The target is an ELM2 domain-containing protein from Prymnesiales, possibly a single domain of it: MPQAKVLDYLEQTKAVLARADGAPRFSEEVALSILHDLRYNAEAALAALRHCVAWMQPPPSPADAPTKPPGRAAAANSVLWLQRLREHQRRVAWSDGEKEALDAGITEYGKELASVYRAQTVLQEKSLPQLIEMYYVAGWRHQSP

The starting design is a 63-residue minibinder: SSLDRIMRRIEDYRRRYAEALRRLEEEGDEEKIARLKEVRGLGMLDVASGLISAEDFIRLALA

The predicted pose of the binder on its target:
């Protein structure tokens, strides 16, 4: 695949993710891995990403009935994007200071994680969904009253 | 199948998200509306994987 077409694919991928509120950040590594798995079919990879991002957008109204749900193969490609984006997100490390700040915030605010997030300056490098994930699965459920 | 379970979680999340958003819009709670929109995409990643239920994720986001 010509380098110019790869660069165009990466720019389009970045643009799709940047326009989606609450979507994960662009990762060149993820985008290239998907392109590889789809046999360098950039059109298929971009279509799958647009479907994945559309899942993440609120339906604007009841009148927005989908014309047709994606076929099983197309849905699998969109799920591949979703899984790879999640796995990349999980590789973001939590420092001891960040864990301690989360502990302190939960002690003060309990499960009001938006309040924990706003109150702790060191947690500003994380996102609210990352706090929810850490709260739910990273051992906090074993420490709940 | 694995794909079917993931698709069911996605559909459940989208439905529960839409219900929560509609309720918050009726109440005029602009802070919670903004918060719900902020977390939607990343919440989809966790819910679709089975890490957390749609109900629990939304409850925690709006707590």
């Amino acid at each position: 695949m010509p380098q110019a077409k790869v660069l165009d694919y990466l720019e389009q991928t970045k643009a799709v993710l940047a326009r989606a509120d609450g979507a994960p950040r662009f990762s060149e590594e993820v985008a290239l891995s998907i392109l590889h798995d789809l046999r360098y079919n950039a059109e298929a990879a971009l279509a799958a990403l647009r479907h994945c991002v559309a899942w993440m957008q609120p339906p604007p109204s009841p009148a927005d009935a989908p014309t047709k749900p994606p076929g099983r193969a197309a849905a699998a490609n969109s799920v591949l994007w979703l899984q790879r984006l999640r796995e990349h997100q999980r590789r973001v490390a939590w420092s001891d200071g960040e864990k301690e700040a989360l502990d302190a915030g939960i002690t003060e605010y309990g499960k009001e994680l938006a309040s924990v997030y706003r109150a702790q300056t060191v947690l500003q490098e994380k996102s609210l969904p990352q706090l929810i994930e850490m709260y739910y699965v990273a051992g906090w459920r074993h420490q709940s009253p | 199948s694995s794909l079917d379970r993931i698709m069911r979680r996605i559909e459940d999340y989208r439905r529960r998200y839409a219900e929560a958003l509609r309720r918050l819009e009726e109440e005029g709670d602009e802070e919670k509306i903004a918060r719900l929109k902020e977390v939607r995409g990343l919440g989809m990643l966790d819910v679709a994987s089975g890490l957390i239920s749609a109900e629990d994720f939304i409850r925690l986001a709006l707590a």

The site is largely helical. The binder's first helix runs past target R72 and V79 toward W55 and the proline-rich stretch that follows. Its second helix meets target M56, L82, R86 and P129, and its third lies against target I132. All structures and binding effects here are computed predictions, not experimental findings. Each round edits the reference, the best design so far.

Round 1 makes L21H in the first helix and V39Y in the second, and the model finds the variant about as likely to bind as the start. Binder position 21 has no stable contact with either side chain. Binder V39 rests on target L128 and P129, whereas the larger tyrosine finds no lasting partner, a loss that seems tolerable. The reference stays.

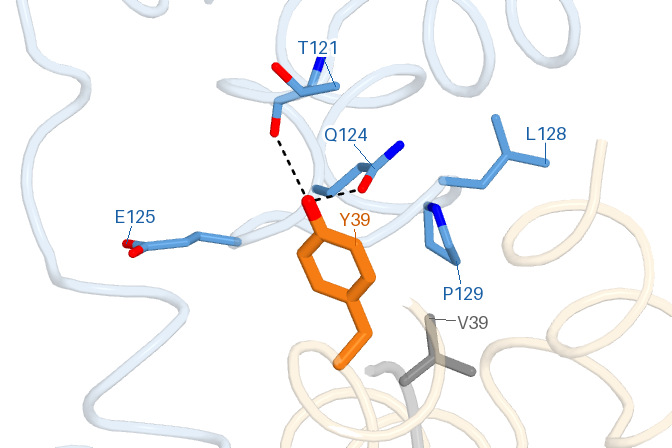
V39Y near target L128 and P129, with the old side chain gray, the new one orange and target residues blue. Throughout, dashed lines are the polar contacts of just the one model drawn; only those that persist from model to model count as bonds in the text.

Round 2 pairs R40Y with G41E in the second helix, making binding more likely by the model. Binder R40 hydrogen-bonds to the backbone of target M56 and lies along M56, Q57 and P58. Tyrosine bonds to the target W55 backbone instead and extends the packing to P59, plausibly because aromatic rings sit well against prolines. Binder E41 trades glycine's backbone hydrogen bond with target G22 for packing against G22 and M56. Binder R14 also gains bonds to the backbone of target D64 and A65. The edits cannot be credited separately, and both enter the reference.

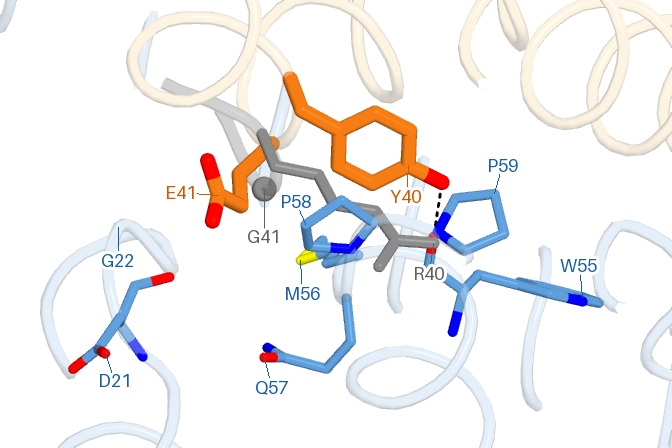
R40Y and G41E beside target G22 and the stretch from W55 to P59.

Round 3 tries L51D, in the loop after the second helix, and the design is predicted less likely to bind. The leucine only grazes the target, while aspartate forms salt bridges with target R86 and R90. Yet binder R14 loses its bonds to target D64 and A65, so the local gain may come at the expense of fit elsewhere. The edit is dropped.

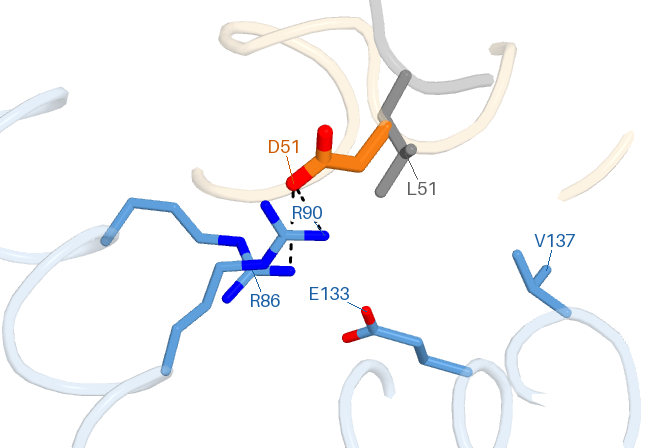
L51D among target R86, R90, E133 and V137.

Round 4 combines V39I with L60M, in the third helix; the modelled likelihood of binding falls. Binder position 39 moves from target L128 and P129 to R118, and position 60 from target Y136 to I132. Binder R14 again loses its D64 and A65 bonds. Even conservative hydrophobic swaps can apparently disturb distant contacts, and neither is kept.

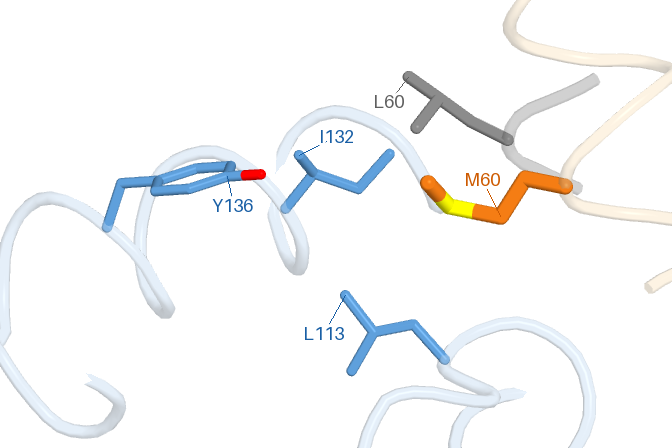
L60M beside target L113, I132 and Y136.

With L3Y, Y40R and L45E, round 5 is far less likely to bind, by the model. No reliable placement emerges, so only the old contacts offer clues. Binder L3 fits against target A75, A76 and V79, Y40 covers the target prolines, and L45 lies on target M56, L82 and R86. Crowding at position 3 or a charge in the largely nonpolar patch at 45 could be responsible, as could losing the tyrosine. All three are discarded.

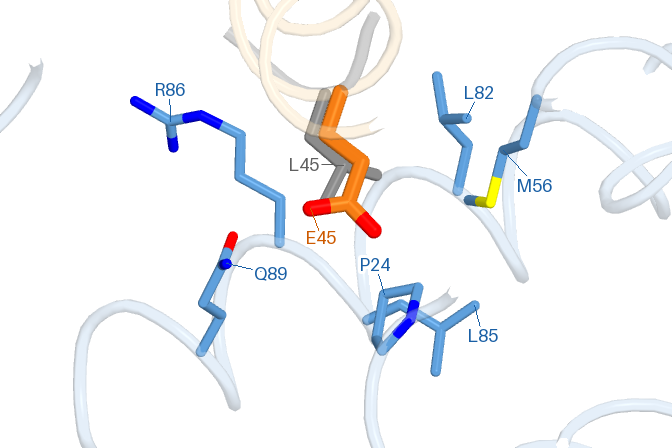
L45E, overlaid on the reference pose, near target M56, L82 and R86.

Round 6 introduces R14A and E41Q, which the model rates far less likely to bind. Binder R14, in the first helix, hydrogen-bonds to the backbone of target W55, Q57, D64 and A65, a network alanine cannot supply. Glutamine keeps roughly the shape of binder E41 against target G22 and M56 but removes its charge. The arginine is the likelier cause, though the edits are not separated and the variant's position is uncertain. The reference stands.

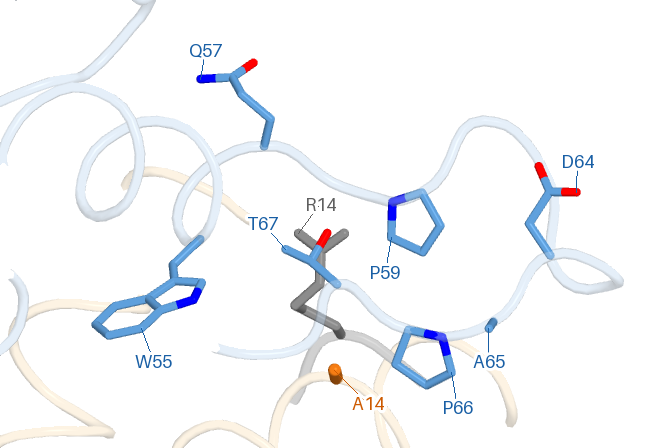
R14A with target W55, Q57, D64 and A65.

Y17N, in round 7, leaves the design less likely to bind in the prediction. Binder Y17, on the first helix, lies against target P58 and P59, while the small, polar asparagine holds no contact. The prolines seem to favor a broad ring, and the tyrosine stays.

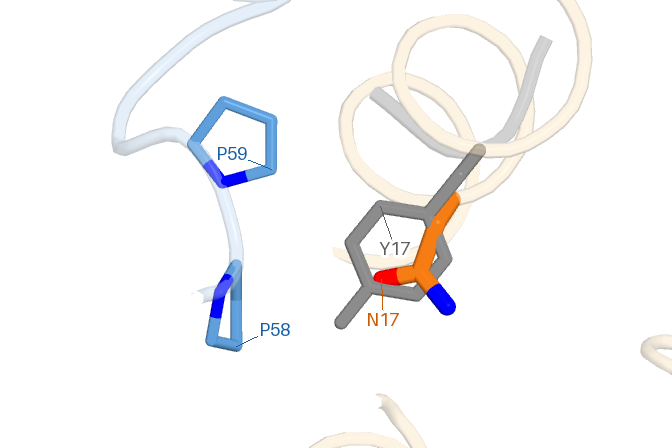
Y17N next to target P58 and P59.

Round 8 brings together E11Y, A18I and D46G, and predicted binding becomes far less likely, with no dependable pose. In the reference, binder E11 only brushes the target, A18 sits against target S61 and P62, and D46 forms a salt bridge with target R86. Isoleucine may crowd position 18, while glycine removes the bridge and may loosen the second helix. The cause is unresolved, and none is retained.

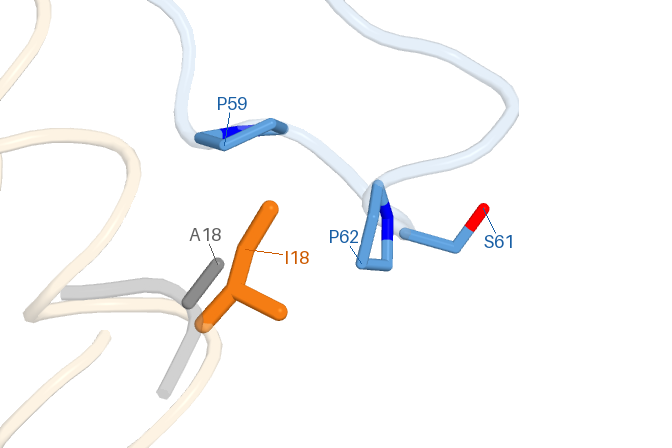
A18I near target P59, S61 and P62.

Round 9 tests R14K and R22L, both in the first helix. By the model, the variant is far less likely to bind, and its placement is uncertain. Binder R22 hardly reaches target P62, so suspicion falls on position 14. Lysine keeps the charge but lacks arginine's flat guanidinium group, which can donate hydrogen bonds to several backbone carbonyls at once. Both edits are set aside.

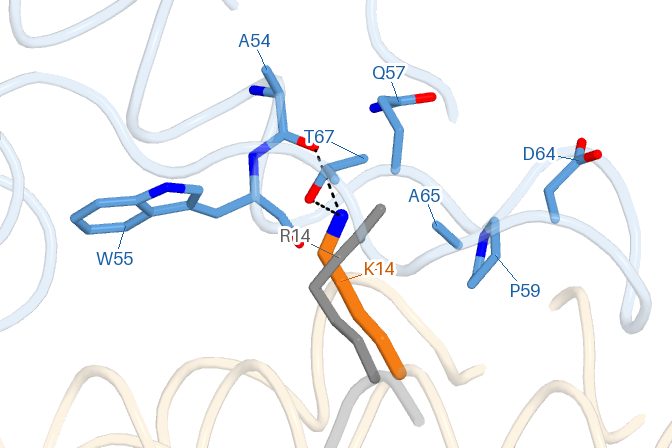
R14K amid target W55, Q57, D64 and A65.

Round 10 makes only D4Y, and the model judges binding far less likely. Binder D4, at the start of the first helix, forms a salt bridge with target R72; with tyrosine there, the complex has no reliable arrangement. This suggests that the charge pair anchors that end of the helix, and the aspartate remains.

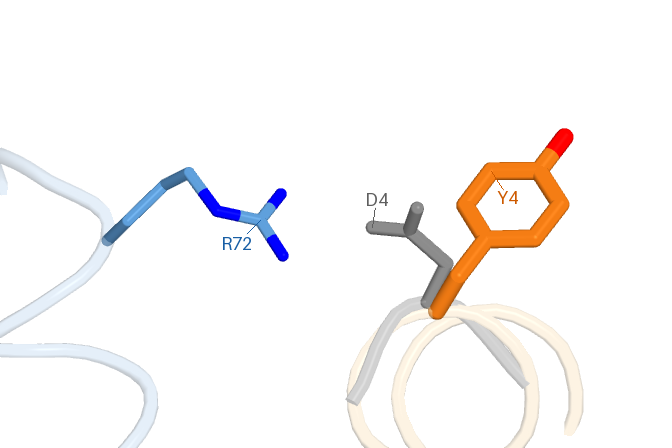
D4Y, overlaid on the reference pose, beside target R72.

In round 11, L42V makes the design far more likely to bind, according to the model. Both side chains at this second-helix position touch target P129. Elsewhere, binder E31 gains a salt bridge with target R118 and binder D46 packs against target E133. The shorter valine may let the helix settle better, but the contacts do not fully explain so large a change. This variant becomes the reference.

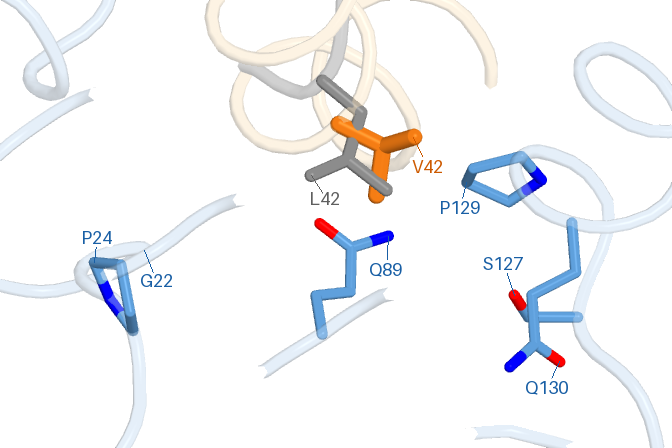
L42V near target G22, P24 and P129.

Round 12 tries L51F, which comes out less likely to bind in the model. In this reference, binder L51 rests against target Y136 and hydrogen-bonds to it through its own backbone. Phenylalanine keeps the packing and reaches target R86 but loses the bond, perhaps because its bulk displaces the loop. It is not adopted.

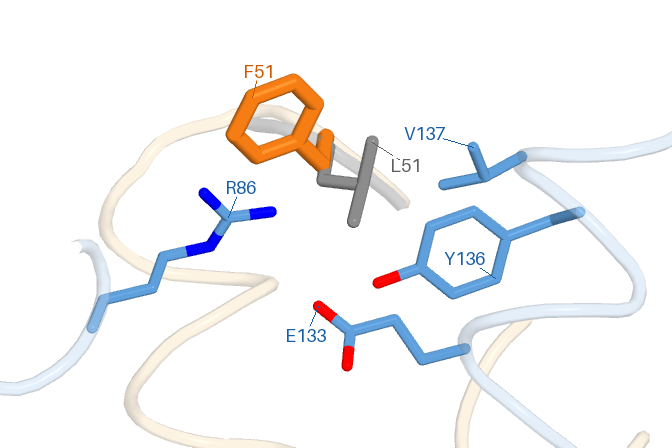
L51F between target R86 and Y136.

Round 13 joins I52T, in the same loop, with L60I, and binding is predicted to be less likely. Binder position 52 still meets target Y136, now with a smaller, more polar side chain. Position 60 gives up target K111 and I132, keeps Y135 and adds Y136. Poorer hydrophobic fit at either position is plausible, and the reference is unchanged.

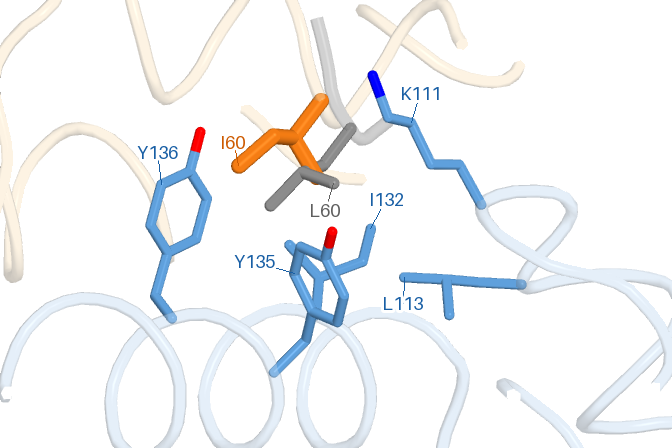
L60I near target K111, I132, Y135 and Y136.

Round 14 places E41R and A48R in the second helix; the model considers the result far less likely to bind. Binder position 41 leaves target G22, A23, P24 and M56 for P58. Position 48, which only skimmed target L82, now meets Q83. The binder shifts, and its R14 loses bonds to the backbone of target A54 and A65. Two long, positive side chains may be hard to accommodate here, and both are rejected.

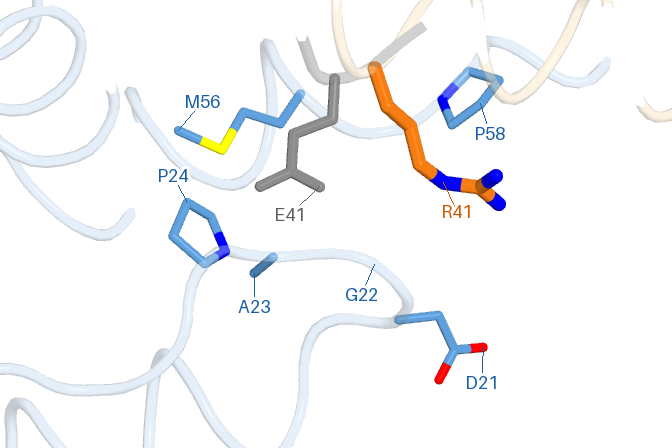
E41R with target G22, P24, M56 and P58.

Round 15 makes L24A, L51E and S53D, and the design is more likely to bind, by the model. Binder positions 24 and 53 have no stable target contact before or after. Binder E51 exchanges leucine's contacts with target Y136 for a salt bridge with R86. Aspartate also made that bridge in round 3, so charge alone is no explanation. Glutamate's longer reach may help, but the reference and accompanying edits differ too. All three are carried forward.

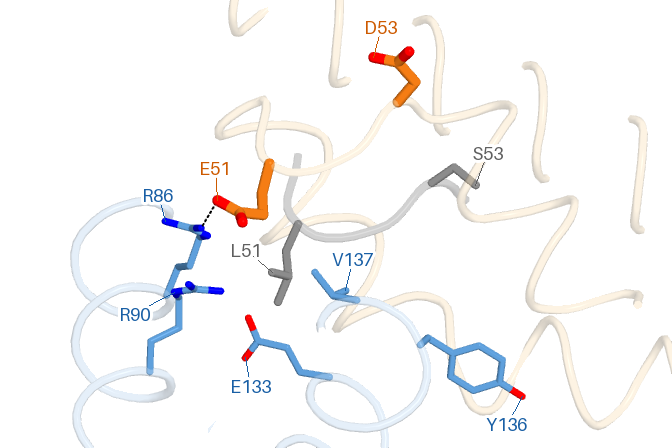
L51E and S53D near target R86, R90 and Y136.

Round 16 combines R14A with M44L, making modelled binding far less likely. Binder L44, in the second helix, keeps methionine's contact with target W55 and adds M56. Binder A14 touches only target P66, all four backbone hydrogen bonds vanish, and the pose moves. This again points to the arginine, although it is never edited alone. Neither edit is kept.

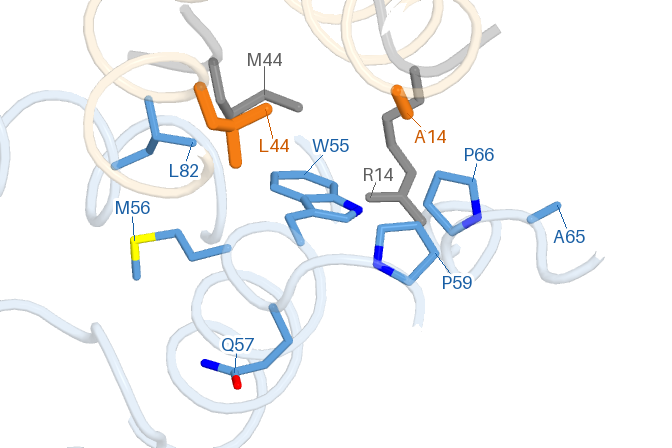
R14A and M44L around target W55, M56, Q57 and P66.

The best design overall comes from round 15 and carries L24A, R40Y, G41E, L42V, L51E and S53D. It is predicted far more likely to bind than the start, with a confidently modelled interface: SSLDRIMRRIEDYRRRYAEALRRAEEEGDEEKIARLKEVYEVGMLDVASGEIDAEDFIRLALA

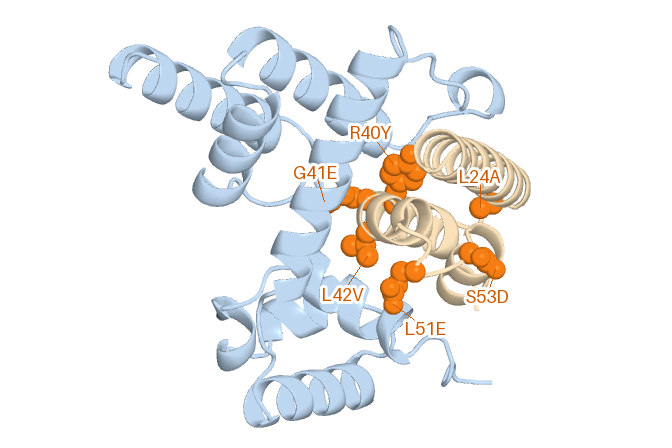
The final complex, with the target pale blue, the binder pale orange and side chains that differ from the start as orange spheres.

The predictions favor a binder that grips the target's proline-rich stretch, with arginine at binder position 14 bonding to its backbone and tyrosines at 17 and 40 covering target P58 and P59. They favor aspartate at binder position 4 for target R72, and compact valine at 42 against target P129. The best design also surrounds target R86 with binder D46, S49 and E51, lays binder E41 against target M56, and keeps nonpolar binder L3, M44 and L45 on target V79, W55 and L82 respectively, though these choices are not tested singly.

The predictions argue against removing the ring at binder position 17, replacing the acid at 4 with tyrosine, or putting aspartate or phenylalanine at 51. On the evidence of combined edits, they also discourage replacing binder R14, even with lysine, altering binder L60, or placing arginines at 41 and 48. A new salt bridge appears worthwhile only when the rest of the interface keeps its fit.